# Fitting a nanobody to a Mor domain

The starting design is a nanobody that lies across the helices of a bacterial Mor transcription activator domain-containing protein, making mostly hydrophobic contacts.

Target: MISEDLERTIRTALSSAGIAQAEHVAASIMRAIRAEFEGESIYIDRQCSARVAERNRIIARAIADNASIDRLASRFGVTARLIRMIRAQYRQGRITP

Starting nanobody: QVQLQESGGGLVQAGGSLRLSCAKSGRTFGNALMGWFRQAPGKEREFVAAIVLSGGSTNYADSVKGRFTILRDKGMNTAYLQMNSLEPEDTAVYYCAALVVDLRRGKATVFWGQGTQVTVSS

Modelled complex:
């Protein structure tokens, strides 16, 4: 999803500049980006990290108030495994509500 | 902040050859593609050639296929356009372009050079 947003942004810039075959060129650029940054997070994900941090603090606060793991997973559209990971981080003092 | 400088233009006889260079300076994070455009008097600017800097994938306008070759150096801040079998209709101002991708912001921007004149006389 995030890489699709970047690919679309690249394609739009190429098309606006008049570069032929913008779809194929954008795909080639995305392949090169992924190969060059193997194992690293996409920068779009890092720009969204404040939202994720706030979401996780809200979840941690609800866990501290004994909210159900399954209801939190459903409410925030995430897996129960992620909720349990946040709970573990909260218990370890790695997240403060 | 990104600057592109073209060089290598000039006057050449029909059937001759020229090599254009484009050097990109400034902060160069995310330099993904470099290319060439041209604009003849009284015409709109047209695409000539582009190269994806990682991997070297190339793309050419039909009017120059087989005569022009786009190249890059290993430092990925310089692109070249080798122009062979030049014809009078190749006369134009040639502009370098670079696509720079900012992965942190998720943005892509095309930067343009000032242009270099190529004149092909019969």
């Amino acid at each position: 999803m995030i890489s699709e947003d970047l690919e679309r942004t690249i394609r739009t810039a190429l098309s606006s500049a008049g570069i032929a075959q913008a779809e194929h060129v954008a795909a080639s650029i995305m392949r090169a980006i992924r190969a060059e940054f193997e194992g690293e997070s996409i920068y779009i994900d890092r720009q969204c990290s404040a939202r994720v941090a706030e979401r996780n603090r809200i979840i941690a606060r609800a866990i501290a108030d004994n909210a159900s793991i399954d209801r939190l997973a459903s409410r925030f559209g995430v897996t129960a495994r992620l909720i349990r990971m946040i709970r573990a981080q909260y218990r370890q003092g790695r997240i403060t509500p | 902040q990104v600057q592109l400088q073209e060089s290598g233009g000039g006057l050449v006889q029909a059937g001759g050859s020229l090599r254009l260079s484009c050097a990109k300076s400034g902060r160069t994070f995310g330099n993904a593609l470099m290319g060439w455009f041209r604009q003849a008097p009284g015409k709109e600017r047209e695409f000539v050639a582009a190269i994806v800097l990682s991997g070297g994938s190339t793309n050419y306008a039909d009017s120059v296929k087989g005569r022009f070759t786009i190249l890059r150096d290993k430092g990925m801040n310089t692109a070249y356009l080798q122009m062979n079998s030049l014809e009078p209709e190749d006369t134009a101002v040639y502009y370098c372009a670079a696509l720079v991708v900012d992965l942190r912001r998720g943005k892509a921007t095309v930067f343009w050079g000032q242009g270099t004149q190529v004149t092909v006389s019969s």

Numbering runs sequentially along each chain, without an antibody scheme. The binder's CDR3 covers target L6 to A17 and reaches I33 and F37. CDR1 and CDR2 meet around target I29, while the framework cradles target A17 to A20.

Every structure and effect here is computed, with predicted interfaces standing in for measurements. Each mutant is built on and compared with the template, the best design so far.

## CDR3 and its neighbours

Binder R104 has no stable target contact. Is predicted binding gained or reduced with R to E at position 104? Neither; it is about the same, and the template stays. The glutamate also finds no partner, which probably explains why reversing the charge matters so little.

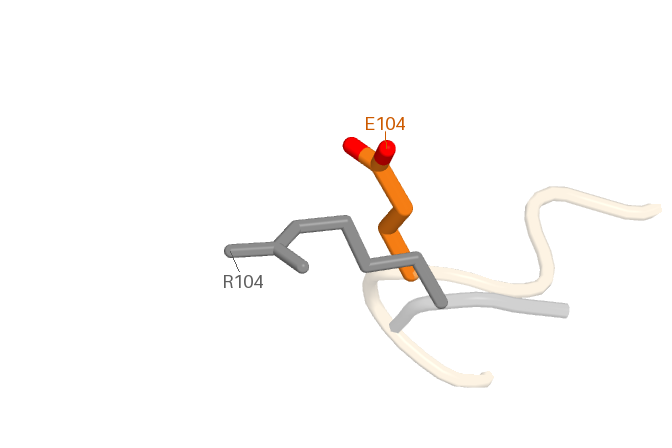
R to E at binder position 104 has no target residue near enough to draw; close-ups show old side chains in gray, new ones in orange and target residues in blue. Each close-up shows one of several predicted models, with close polar atoms joined by dashes; the description keeps to bonds found in a majority of the models.

Binder L103 rests on target I33 and F37. Is L to V at position 103 likely to strengthen binding? Yes, likely, and this becomes the template. V103 keeps I33 and adds target L6, while binder V101 also reaches I33, although binder L33 loses target L14. The shorter branch may let CDR3 settle more snugly between the helices.

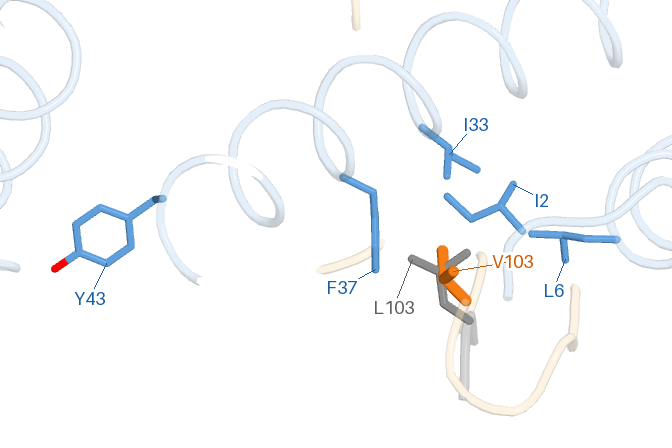
L to V at binder position 103, among target L6, I33 and F37.

Binder A32 touches target I29, and binder V110 lies on target A13 and A17. Do A to Y at position 32 and V to F at position 110 improve or worsen predicted binding? They worsen it and are set aside. The nanobody adopts a different pose, with Y32 on target F37 and F110 on target I10, A13 and L14. Either ring could be responsible.

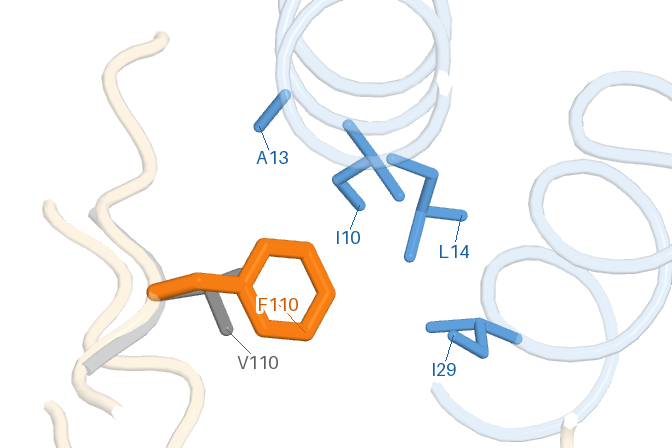
V to F at binder position 110, with target I10, A13, L14 and I29.

Does V to F at position 110 alone, over target A13 and A17, make a better predicted binder? No, a worse one. F110 adds target L14 and I19, but binder F37, A108 and W112 lose target G18, T9 and A17 respectively. The ring seems too bulky to sit here without displacing its neighbours.

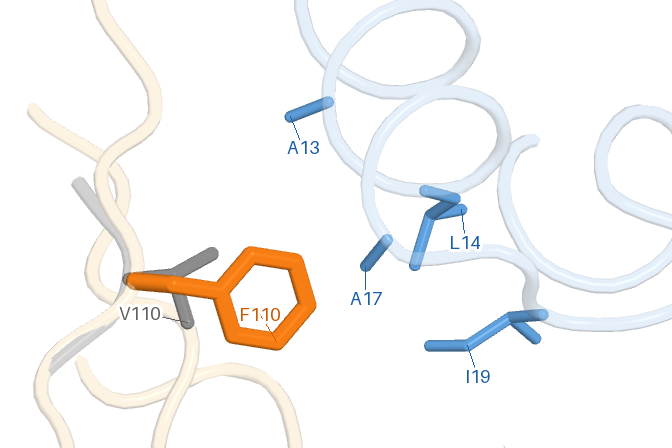
V to F at binder position 110, beside target A13, L14, A17 and I19.

Binder G106 and K107 only graze target L6 and T9. Is predicted binding gained or reduced with G to V at position 106 and K to T at position 107? Neither, so the template stands. V106 settles against target D5 and L6, while T107 stays peripheral. Extra contact at this edge apparently adds little.

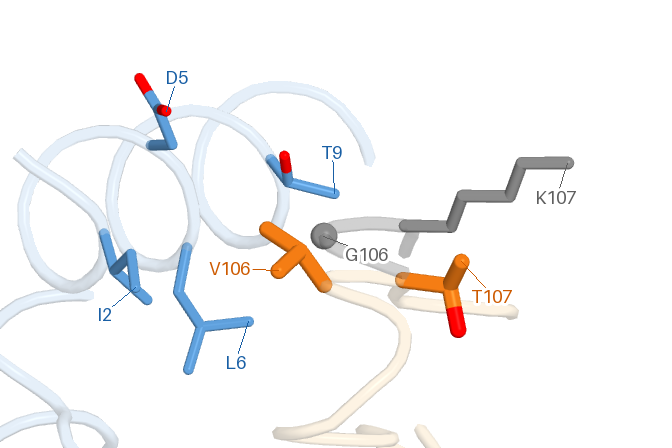
G to V at binder position 106 and K to T at 107, near target D5, L6 and T9.

## Where CDR1 and CDR2 meet the helices

Binder L33 lies against target I29, and binder L99 against target L14. Are L to I at position 33 and L to W at position 99 likely to strengthen binding? No, they probably weaken it greatly. No reliable pose emerges, so the contacts cannot explain the loss. Tryptophan might crowd the hydrophobic centre, but neither swap is tested alone.

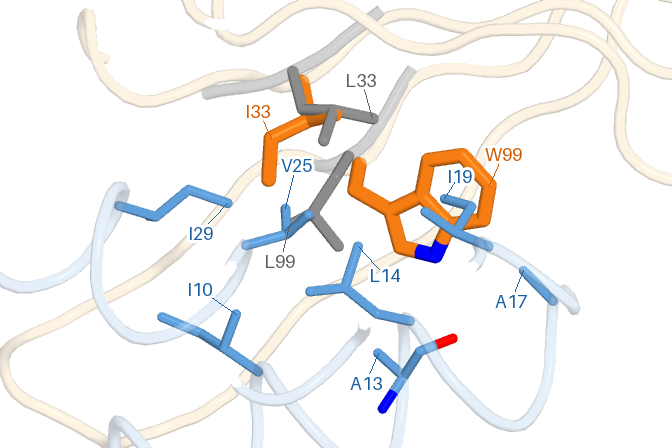
L to I at binder position 33 and L to W at 99, laid onto the template's pose near target L14 and I29.

Binder F29 and D102 have no lasting target contact, A32 touches target I29, and G106 grazes target L6 and T9. Is predicted binding improved or worsened by F to E at position 29, A to Y at 32, D to S at 102 and G to V at 106? It improves, and all four enter the template.

Y32 spreads over target I29, A32 and I33 and hydrogen bonds to E36. V106 meets target D5 and L6, S102 skims L6, and E29 stays clear. Binder L99 and V101 give up some packing. Tyrosine is a plausible contributor, pairing a ring for the hydrophobic patch with a hydroxyl for its rim, but its effect is not isolated.

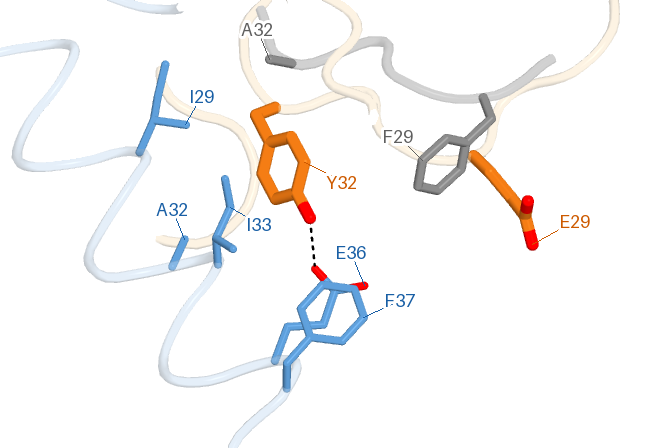
A to Y at binder position 32 and F to E at 29, with target I29, A32, I33 and E36.

Binder S54 brushes target A32, and G55 has no regular partner. Do S to A at position 54 and G to D at position 55 make a better predicted binder? Yes, and both are carried forward. A54 still brushes target A32, D55 approaches target S28 and R31, and binder L33 regains target L14. An acid near R31 may help, though such light contacts leave the cause uncertain.

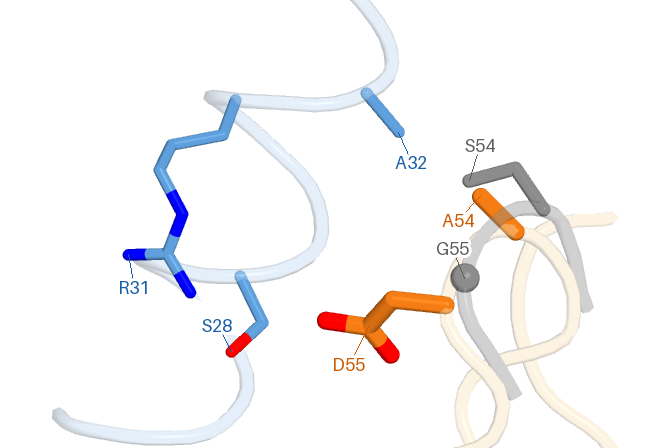
S to A at binder position 54 and G to D at 55, near target S28, R31 and A32.

## Along the rim and beneath CDR3

Binder K107 still skims target L6 and T9. Is predicted binding gained or reduced with K to T at position 107 alone? Neither, and lysine stays. Threonine makes the same faint contacts, suggesting that this side chain contributes little.

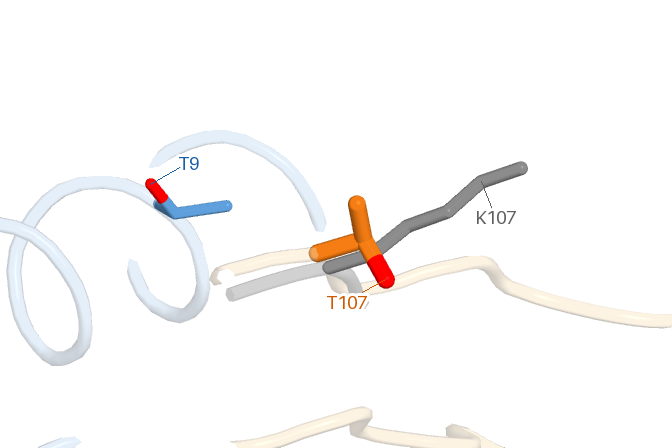
K to T at binder position 107, beside target T9.

Binder Y32 covers target I29, A32 and I33 and bonds to E36. Binder A54 grazes target A32, D55 target S28 and R31, and R105 target Q47. Are Y to I at position 32, A to S at 54, D to E at 55 and R to D at 105 likely to strengthen binding? No, they probably weaken it sharply.

E55 gains a salt bridge to target R31 and a hydrogen bond to S28, while S54 and D105 remain marginal. However, I32 retains only target I29, and binder N59 loses target A20. The new polar bonds apparently cannot offset the losses, though no single swap can be blamed.

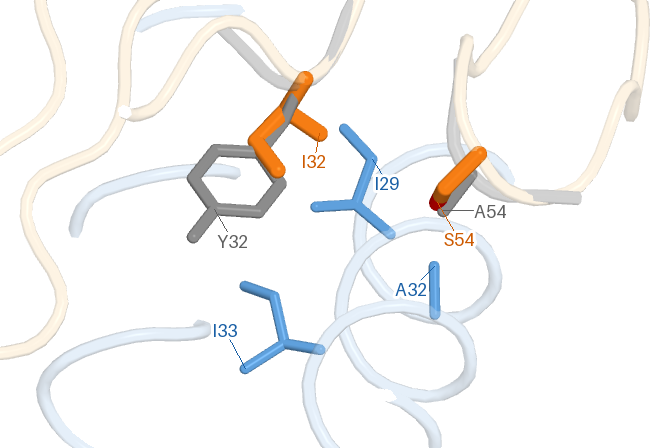
Y to I at binder position 32 and A to S at 54, with target I29, A32 and I33.

In the template, S102 skims target L6, V103 contacts target L6, I33 and F37, V106 target D5, L6 and Q47, and A108 target T9 and I10. Is predicted binding improved or worsened by S to R at position 102, V to A at 103, V to A at 106 and A to V at 108? It is much worse. A103 keeps only target F37, A106 makes just glancing contact, R102 finds no partner, and V108 stays on target T9 and I10. Trimming the valines may hollow out the packing around target L6, though the other swaps could contribute.

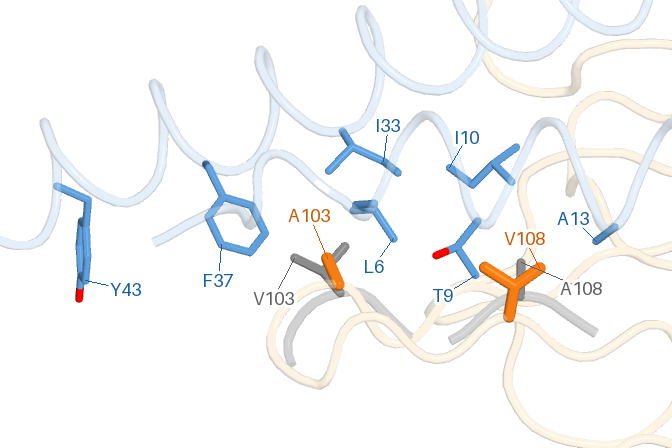
V to A at binder position 103 and A to V at 108, with target L6, T9, I10, I33 and F37.

Binder L99 touches target L14, and V101 target I10. Do L to I at position 99 and V to I at position 101 make a better predicted binder? No, a worse one. Both isoleucines keep those partners, but binder L33 loses target L14 and binder A108 loses target T9. Shape seems to matter here even when hydrophobic character is preserved.

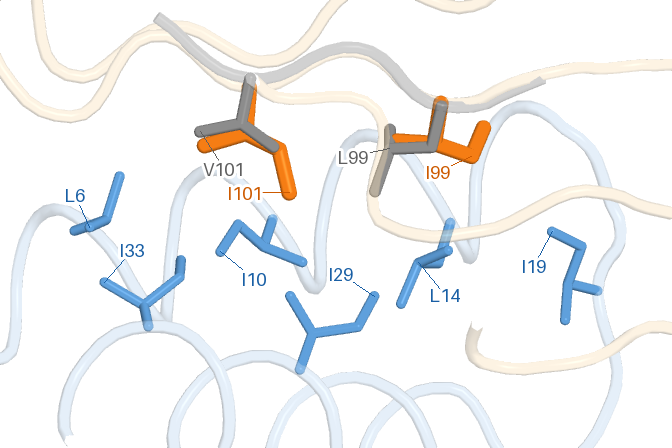
L to I at binder position 99 and V to I at 101, near target I10 and L14.

## CDR2, the target loop and the surrounding packing

Binder S57 grazes target S28, while N59 sits against target A20 and hydrogen bonds to its backbone. Is predicted binding gained or reduced with S to Q at position 57 and N to D at position 59? Reduced. Q57 forms a hydrogen bond to target S28, but D59 leaves A20 for target Q21, which may cost more than the new bond supplies.

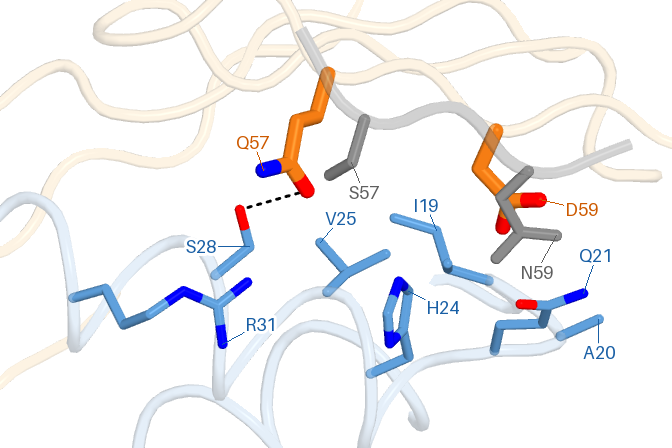
S to Q at binder position 57 and N to D at 59, near target A20, Q21 and S28.

Is N to D at position 59 alone, at that contact with target A20, likely to strengthen binding? No, it probably weakens it. D59 bonds to the backbone of target Q21 instead. Asparagine can donate a side-chain hydrogen bond and aspartate normally cannot, which may explain this loop's preference for the neutral amide.

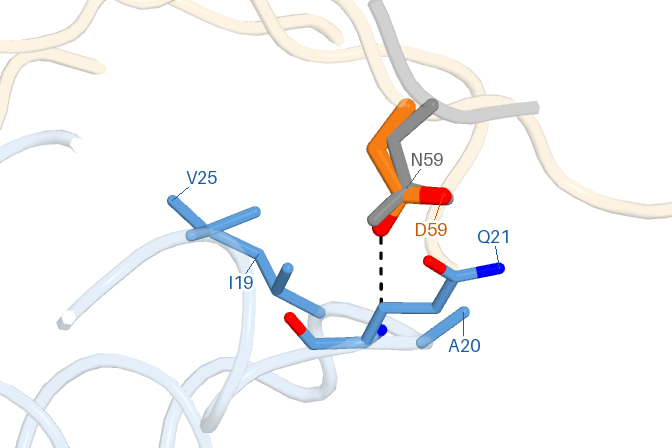
N to D at binder position 59, beside target A20 and Q21.

Binder V52 rests on target S28 and I29, and V106 on target D5, L6 and Q47. Do V to Q at position 52 and V to L at position 106 improve or worsen predicted binding? Neither; the pair looks neutral and is not kept. Q52 touches target V25 and hydrogen bonds to S28, while L106 meets target L6 and I44. These gains may balance lost packing, including that at target L14 and A20.

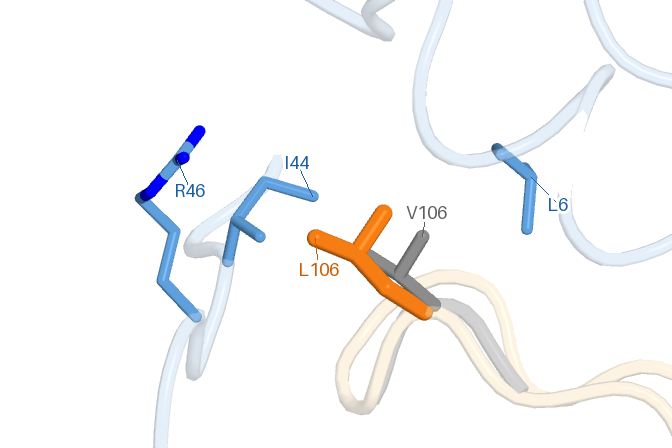
V to L at binder position 106, with target L6, I44 and R46.

Binder Y32 spans target I29 to E36, and L33 touches target L14 and I29. Binder D55 grazes target S28 and R31, and K107 target L6 and T9. Do Y to W at position 32, L to Y at 33, D to N at 55 and K to R at 107 make a better predicted binder? No, a far worse one.

W32 slides toward target F37 and lacks the E36 hydrogen bond, Y33 trades target L14 for V25, and N55 and R107 stay peripheral. The binder's framework F37 and F47 lose contacts along target A17 to I19, suggesting that the larger rings may lever it out of place.

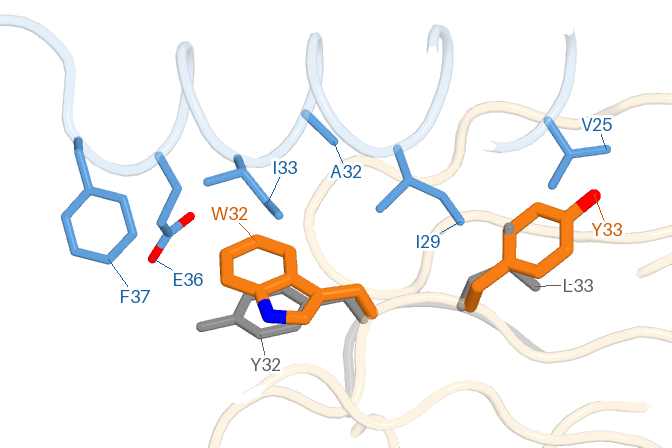
Y to W at binder position 32 and L to Y at 33, with target V25, I29, I33, E36 and F37.

Binder N59 holds target A20, R104 has no steady partner, R105 brushes target Q47, and V106 lies on target D5, L6 and Q47. Is predicted binding gained or reduced with N to D at position 59, R to S at 104, R to K at 105 and V to Y at 106? Greatly reduced. D59 again moves to target Q21, S104 and K105 make no stable contact, and Y106 keeps target D5 and L6 while hydrogen bonding to S3. D59 probably accounts for part of the drop; the contacts do not explain the rest.

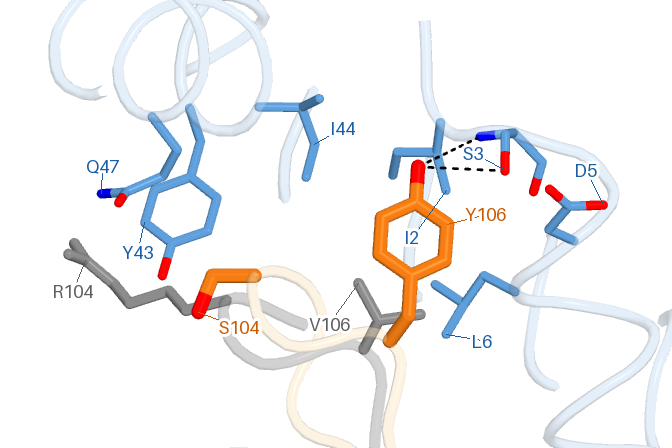
V to Y at binder position 106 and R to S at 104, with target S3, D5, L6 and Q47.

Binder A108 sits against target T9 and I10. Is A to V at position 108 alone likely to strengthen binding? No, it probably weakens it. V108 adds target A13, but binder L33, F37 and V110 lose target L14, G18 and A17 respectively. The extra bulk may prop CDR3 away from the helix.

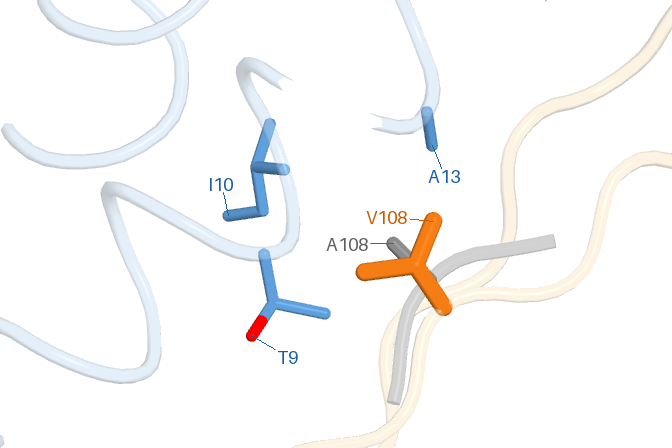
A to V at binder position 108, against target T9, I10 and A13.

## What this target wants

The best design carries E29, Y32, A54, D55, S102, V103 and V106. Its predicted binding is far better than the start's, with moderate confidence in the modelled interface.

Final nanobody: QVQLQESGGGLVQAGGSLRLSCAKSGRTEGNYLMGWFRQAPGKEREFVAAIVLADGSTNYADSVKGRFTILRDKGMNTAYLQMNSLEPEDTAVYYCAALVVSVRRVKATVFWGQGTQVTVSS

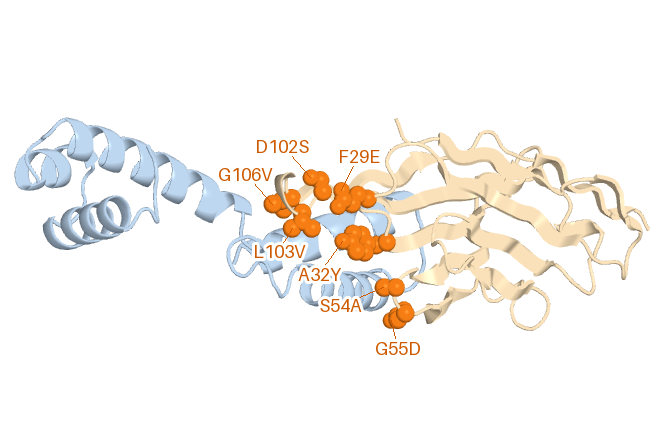
The final complex, with the target pale blue, the binder pale orange and side chains changed from the start as orange spheres.

The predictions favor closely fitted hydrophobic side chains: binder V103 among target L6, I33 and F37, binder L33, L99 and V101 over target I29, L14 and I10, and compact A108 and V110 against the helix. Binder F37, F47 and W112, never varied, cradle target A17 to A20.

At the rim, they favor neutral N59 on the backbone of target A20. Binder Y32 bonded to target E36, and D55 near target R31, also look suitable, though each arrived with other swaps. Binder positions 104 and 107 tolerate the single swaps tried.

The predictions argue against extra bulk at binder positions 108 and 110, aspartate at 59 and, less certainly, large rings at 33 and 99. A new contact is no bargain if it disturbs the packing around it.